# Nanobody changes against a bacterial nucleotidyltransferase domain-containing protein

The target was a bacterial nucleotidyltransferase domain-containing protein.

Target sequence: MTIKRLVLEKGKLVFEKFGIRKVILFGSVADNLCHERSDLDILVMPLSNDKYWEFRHELEEALDVPIDLYTKNDDPVIVKKILSRGETLYEI

Starting nanobody, numbered sequentially along the chain: QVQLVESGGGLVQPGGSLRLSCAASGFTFSIYFMNWYRQVPGQGLEWVTSIETSGSAYYADSVKGRFTVSRDNPKSTVSLQMNSLKPEDTGVYYCMAVRKRGRRGDHWGQGTQVTVSS

Structure prediction before any mutation:
Amino acid sequence: MTIKRLVLEKGKLVFEKFGIRKVILFGSVADNLCHERSDLDILVMPLSNDKYWEFRHELEEALDVPIDLYTKNDDPVIVKKILSRGETLYEI
Amino acid sequence: QVQLVESGGGLVQPGGSLRLSCAASGFTFSIYFMNWYRQVPGQGLEWVTSIETSGSAYYADSVKGRFTVSRDNPKSTVSLQMNSLKPEDTGVYYCMAVRKRGRRGDHWGQGTQVTVSS
């Protein structure tokens, strides 16, 4: 099972629970340059600051991989790059 | 080396209060986000609260208005003031330290029991 398929199959219920409407994969996993034990680099929206750690925890439990979680509240230069270059895996 | 030690748990009646403390050592406390999680009997681990390096705090909906998290960076401690306690707050409370970015390096305490019961 590819990591992209894993995110969609095992992450979907967590996305729904937290009202996530868009999930973007980026970094080494998105580019198929991932190494063993690399963090999964994702950006999700919407996600308020007060739900960040709860969502990150539940998603890490569902996927059983470490997550490096970005939101629109992160560094706007990085967010813009992710939005322009990342792969959208989930959008409703 | 790295150590997080929770204290302050106990038995309390509904409506009562407890103050949990977490003492940290073996790492640079001031650059870590601090969290409280709880393990409710028969359920998974539940996020309770987070406090950023700056002191900005976030709470689960179930505890907002009743719980207050604070940190003392010079003393390397994080505290959780729990007021208006309910039976559903019963569980083992864990302190956890994490950096937002970089390689995974979470540090967990061993937990302190909180029991809210008549």
């Amino acid at each position: 099972m590819t990591i992209k398929r894993l995110v969609l199959e095992k992450g979907k219920l967590v996305f729904e629970k937290f009202g996530i409407r868009k999930v973007i994969l980026f970094g080494s996993v998105a580019d198929n340059l991932c190494h063993e034990r690399s963090d999964l680099d994702i950006l999700v929206m919407p996600l308020s600051n007060d739900k960040y750690w709860e969502f990150r925890h539940e998603l890490e439990e569902a996927l059983d991989v470490p997550i490096d979680l970005y939101t629109k509240n992160d560094d706007p230069v990085i967010v813009k790059k992710i939005l322009s270059r990342g792969e959208t895996l989930y959008e409703i | 080396q790295v150590q997080l030690v929770e204290s302050g748990g106990g038995l309390v009646q509904p409506g009562g209060s407890l103050r949990l403390s977490c003492a940290a050592s073996g790492f640079t406390f001031s650059i870590y986000f601090m969290n409280w999680y709880r393990q409710v009997p028969g359920q998974g681990l539940e996020w309770v609260t987070s406090i950023e390096t700056s002191g900005s705090a976030y709470y689960a909906d179930s505890v907002k208005g009743r719980f207050t998290v604070s940190r003392d960076n010079p003393k390397s401690t994080v505290s959780l003031q729990m007021n208006s306690l309910k039976p559903e707050d019963t569980g083992v409370y864990y302190c956890m330290a994490v950096r937002k970015r970089g390689r995974r390096g979470d540090h967990w305490g061993q937990g302190t029991q909180v029991t809210v019961s008549s």

No experiment stands behind the structures or outcomes given here; all are computed predictions.

Mutant 1. Asn35Asp was made in the starting design, which served as the first template (the best design so far, against which each mutant was compared). Asn35, in the binder's CDR1, only grazed Trp53 on a target helix. The change was predicted to be severely damaging. No reliable pose emerged, so no new contacts could be assigned. Aspartate is almost the same size as asparagine, which points to chemistry as the likely problem: a carboxylate is costly to shield from water beside an aromatic ring.

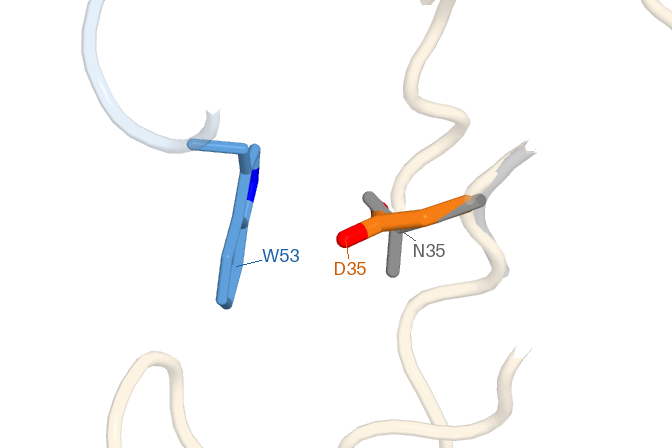
Asn35Asp, laid onto the earlier design's pose, is shown beside target Trp53, with the old side chain in gray, the new one in orange and the target in blue. Throughout, dashed lines are the polar contacts of just the one model drawn; the discussion ignores those that don't recur across predictions.

Mutant 2. Asn35Arg replaced the same small amide, at the edge of target Trp53, with a long, positively charged side chain. This mutant ranked worse than the template, and its placement on the target was uncertain. Arginine can stack against tryptophan, but here its length and charge may have been hard to accommodate. Asn35 was kept.

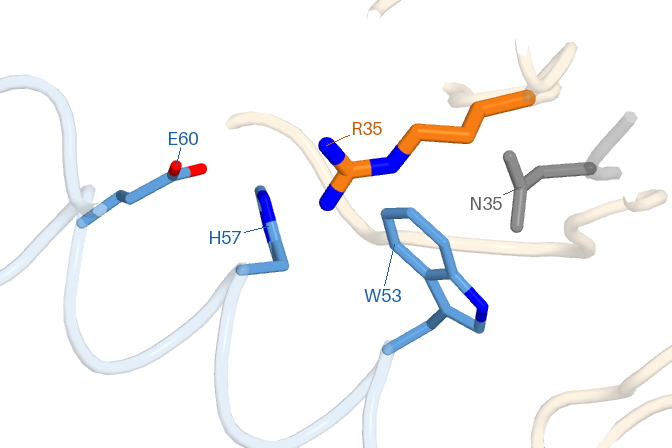
Asn35Arg is shown with target Trp53, His57 and Glu60.

Mutant 3. Ser50Ala removed the hydroxyl from a CDR2 residue that lay against target Trp53. It came out ahead in the prediction and became the template. Ala50 still rested on the same ring, so the benefit probably came from the character of the contact. A methyl group suits the nonpolar surface of an indole, whereas a hydroxyl gives up its water on burial and needs a hydrogen-bond partner in return.

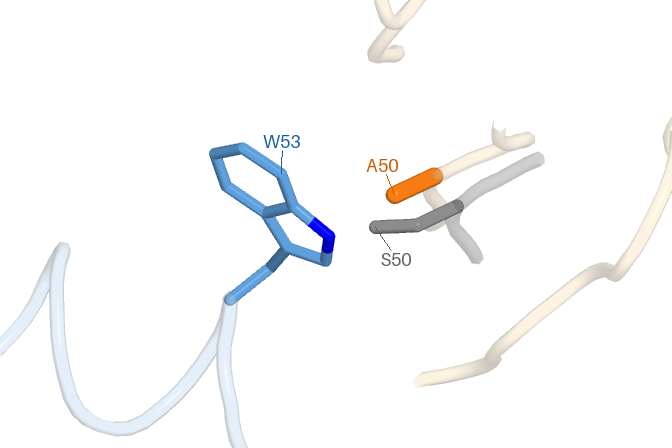
Ser50Ala is shown next to target Trp53.

Mutant 4. Phe33Met, made on the Ala50 template, exchanged a CDR1 ring that packed against target Trp53 for a flexible thioether chain. Predicted affinity was lower, and the change was dropped. Met33 still reached Trp53. In CDR3, the binder's Lys100 lost its salt bridge to target Asp74, and its Arg101 came close to the like-charged target Arg56. Methionine may have offered a less well-defined surface than phenylalanine, though the contacts did not establish the cause.

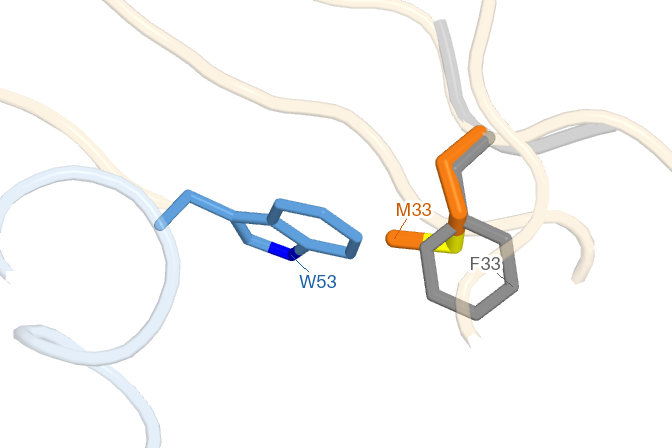
Phe33Met is shown against target Trp53.

Mutant 5. Phe33Tyr added a hydroxyl to the binder ring that lay on target Trp53. The change was predicted to be tolerated, with no clear gain, so the template stayed as it was. Tyr33 kept the packing, and the binder's Arg104 picked up a contact with target Pro66. The two rings probably served Trp53 in much the same way, with the hydroxyl neither helping nor obstructing.

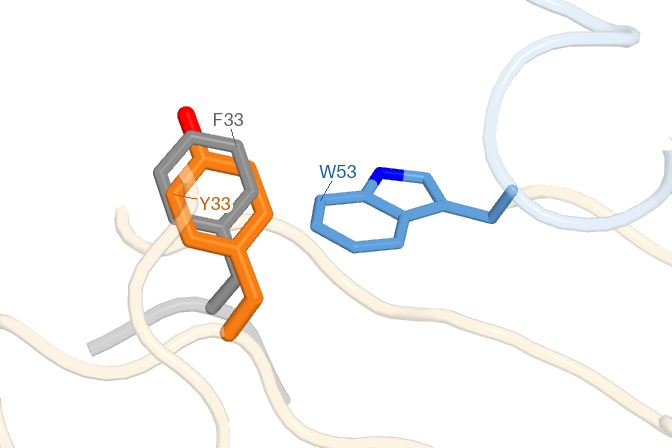
Phe33Tyr is shown with target Trp53.

Mutant 6. Asn35Lys put a flexible chain ending in an amine where the binder's asparagine had lightly brushed target Trp53. The mutant came out far behind in the prediction, and the complex could not be modelled with confidence. Both signs of charge had now fared badly at position 35. A plausible reading is that this site becomes enclosed on binding and lacks a good partner for a charged group.

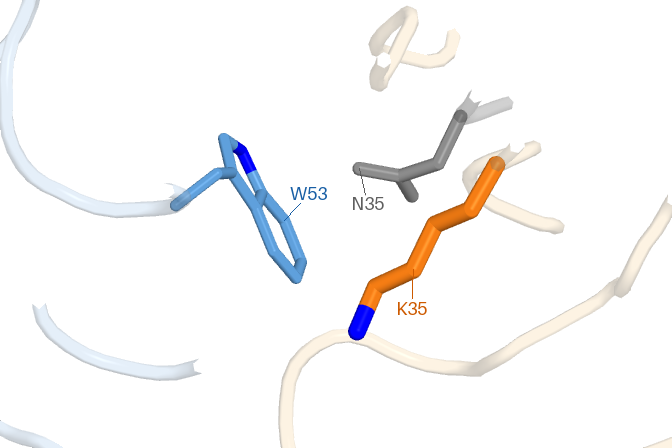
Asn35Lys is shown near target Trp53.

Mutant 7. Ala50Tyr swapped the binder's methyl group against target Trp53 for a large aromatic ring. It ranked far worse and gave no dependable pose. Aromatic rings often pair well, but only where there is room for both. Since serine and alanine already reached Trp53 from this position, tyrosine probably filled the space that the target's own ring needed.

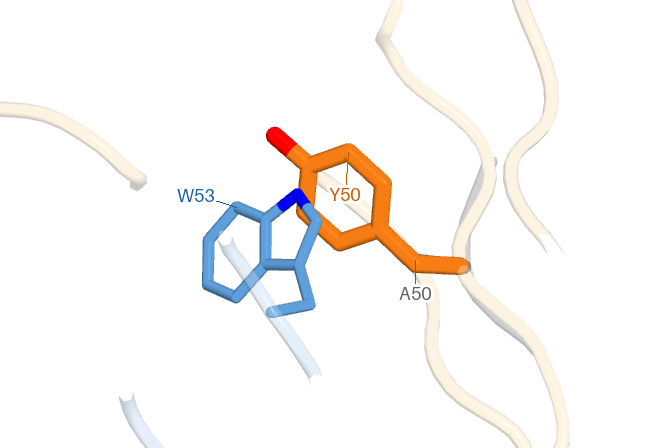
Ala50Tyr, laid onto the earlier design's pose, is shown with target Trp53.

Mutant 8. Asn35Arg was tried again, this time on the Ala50 template, where Asn35 still made only marginal contact with target Trp53. Predicted affinity was much lower, and again the binder had no trustworthy placement. Trimming position 50 had evidently not made arginine acceptable, consistent with a site that dislikes charge whichever of these small residues occupies position 50.

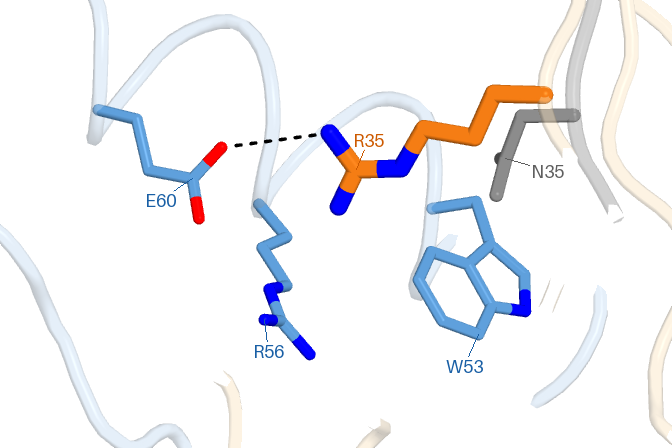
Asn35Arg is shown with target Trp53, Arg56 and Glu60.

Mutant 9. Ala50Val added two methyl groups to the small CDR2 side chain touching target Trp53. The mutant ranked about level with the template and was not carried forward. Val50 maintained the contact, while the binder's Arg101 moved near the positive charge of target Arg56. In this background there seemed to be room for a modest branched side chain, but the extra nonpolar surface brought no net benefit.

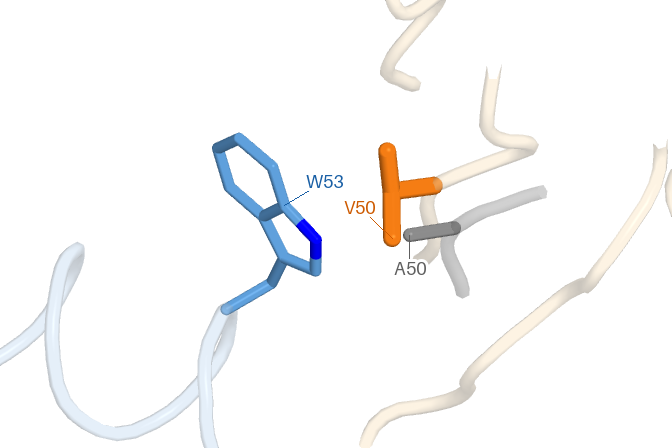
Ala50Val is shown beside target Trp53.

Mutant 10. Arg101Leu altered a CDR3 residue with several partners on the target. Arg101 formed salt bridges with Asp68 on a strand and Asp74 in a loop, hydrogen-bonded to the backbone of Leu69 and lay against Tyr70. The change was predicted to be damaging, and the resulting pose was too uncertain to interpret. Leucine could in principle pack on a tyrosine, but its side chain offers neither charge nor hydrogen bonds. This acidic patch therefore appeared to need a positive, hydrogen-bonding group.

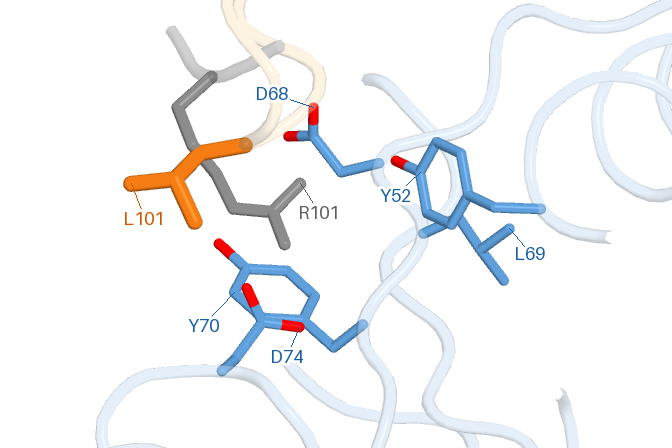
Arg101Leu is shown with target Tyr52, Asp68, Leu69, Tyr70 and Asp74.

Mutant 11. Asn35Asp was repeated on the Ala50 template, again turning the binder amide that skimmed target Trp53 into an acid. It fell far behind in the prediction, with no convincing pose, just as it had in the starting design. The slight contact made by Asn35 was thus a poor guide to its sensitivity. Only charged replacements were tried, so whether another neutral residue would serve remained unknown.

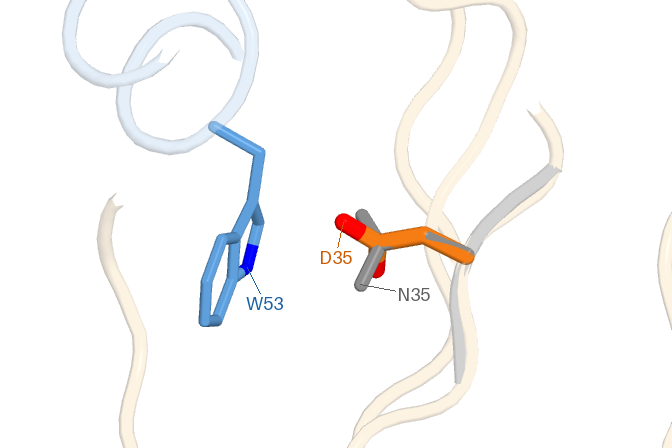
Asn35Asp, laid onto the earlier design's pose, is shown near target Trp53.

Mutant 12. Phe33Val replaced the CDR1 ring on target Trp53 with a short, branched aliphatic group. The change was predicted to be advantageous, and the design carrying Val33 and Ala50 became the template. Val33 still packed against Trp53, and the binder's Glu52 gained a hydrogen bond to that tryptophan. The compact side chain may have allowed Glu52 to reach the ring. Binder Lys100 lost its salt bridge to target Asp74, and binder Arg101 approached target Arg56. Both shifts had also occurred with methionine, so they could not account for the opposite outcomes.

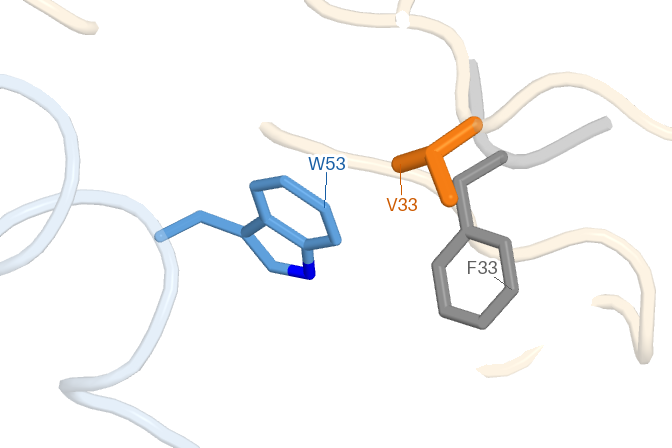
Phe33Val is shown against target Trp53.

Mutant 13. Gly102Pro stiffened CDR3 at a residue that had only faint contact with target Asp39 and Asp68. It was predicted to be neutral, and glycine was kept. Pro102 made no lasting contact with the target. The binder's Arg103 gained a salt bridge to target Glu60 but also came near target Arg56, while Arg101 moved away from that arginine. The loop seemed to have rearranged, with its gains and losses roughly cancelling.

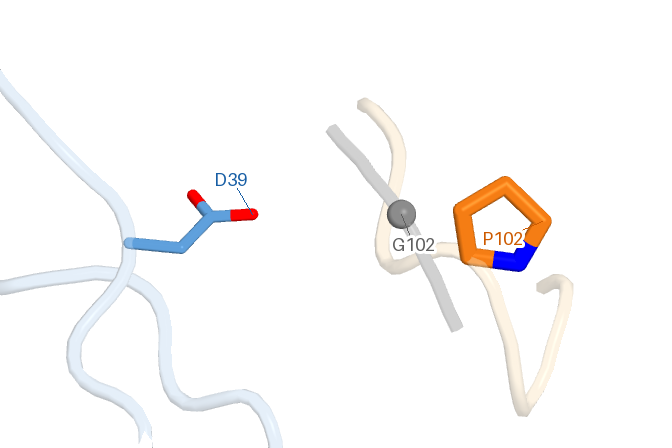
Gly102Pro is shown with target Asp39.

Mutant 14. Arg101Lys kept the positive charge at this CDR3 position but changed the group carrying it. In the template, Arg101 formed salt bridges with target Asp68 and Asp74, hydrogen-bonded to Tyr52 and the Leu69 backbone, packed on Tyr70 and sat close to the like-charged Arg56. Predicted affinity was higher, and Lys101 joined the template. Lysine retained the Leu69, Tyr70 and Asp74 contacts, gave up those with Asp68 and Tyr52, and was no longer close to Arg56. Its smaller head group probably satisfied the acidic patch with less repulsion. Taken with the leucine result, this suggested that a well-placed charge mattered more than making every possible salt bridge.

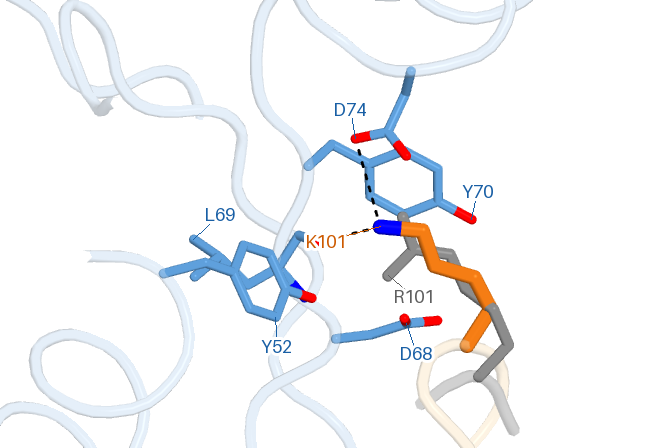
Arg101Lys is shown with target Tyr52, Asp68, Leu69, Tyr70 and Asp74.

Mutant 15. Ala50Val was revisited on the template that now carried Val33 and Lys101, with Ala50 still resting on target Trp53. This time it ranked worse, and alanine was retained. Val50 packed on the ring as before, but the binder's Arg99 lost a backbone hydrogen bond to target Arg56. The added bulk may have nudged the binder out of a fit that had become closer since mutant 9. A change tolerated in one background need not be tolerated in another.

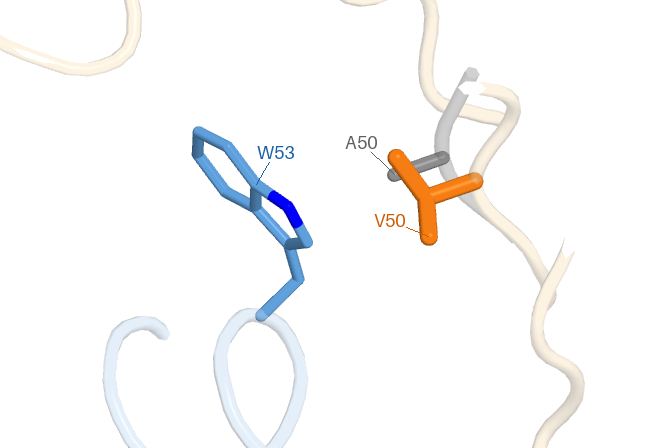
Ala50Val is shown next to target Trp53.

Mutant 16. Gly102Ser added a small polar side chain to a CDR3 residue whose backbone, in the current template, hydrogen-bonded to target Asp68. The mutant came out behind in the prediction and was not kept. Ser102 only brushed target Asp39 and Asp68, and the backbone bond from binder Arg99 to target Arg56 was also lost. Glycine may have permitted a loop shape that supported both bonds. Proline had been tolerated here, but in a template where Gly102 did not yet make its bond to Asp68.

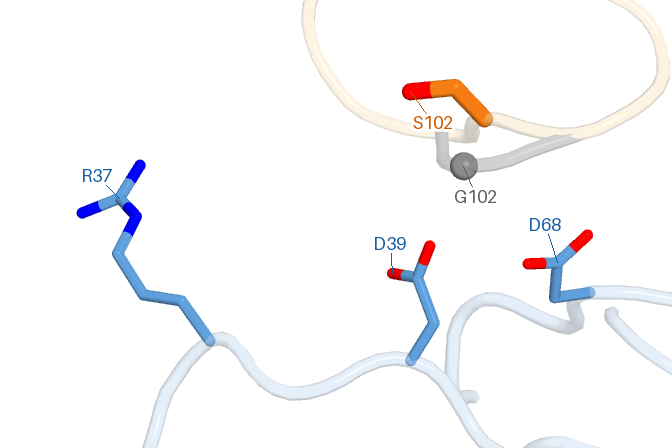
Gly102Ser is shown with target Arg37, Asp39 and Asp68.

The best design overall was mutant 14, which combined Ser50Ala, Phe33Val and Arg101Lys. It ranked far better than the starting design, although its predicted interface was only moderately confident.

Final nanobody: QVQLVESGGGLVQPGGSLRLSCAASGFTFSIYVMNWYRQVPGQGLEWVTAIETSGSAYYADSVKGRFTVSRDNPKSTVSLQMNSLKPEDTGVYYCMAVRKKGRRGDHWGQGTQVTVSS

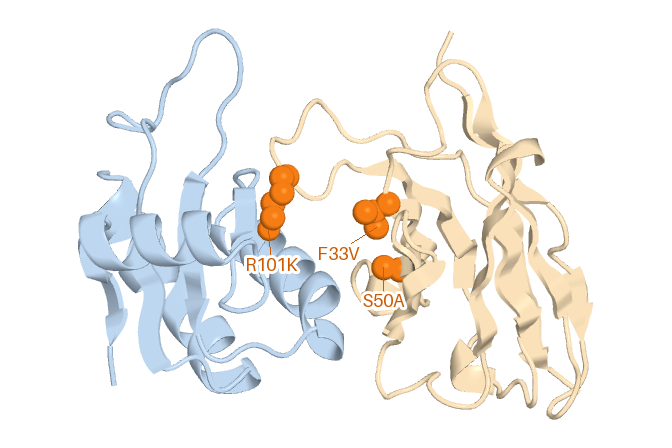
The whole final complex is shown with the target in pale blue, the binder in pale orange and the side chains that differ from the start as orange spheres.

The predictions favored a close, largely nonpolar fit around target Trp53. The binder's Val33, Trp47, Ala50, Val98 and Lys100 packed against this ring, and Glu52 hydrogen-bonded to it. Position 33 did best with compact valine, and position 50 with alanine. Nearby, binder Tyr37, Leu45 and Trp47 met target His57, Tyr58 lay on target Asn49 and Asp50, and Asp61 and Lys64 paired with target Lys51 and Asp50, respectively. Those supporting positions were never varied, so their importance was not tested.

In CDR3, the predictions favored a positive charge at position 101, preferably lysine, reaching target Leu69, Tyr70 and Asp74 while staying clear of Arg56. They also favored keeping the backbone hydrogen bonds from binder Arg99 and Lys100 to target Arg56, and from Gly102 to target Asp68. The changes they disfavored were a charge of either sign at binder position 35, added bulk at 50, methionine at 33, leucine at 101 and serine at 102.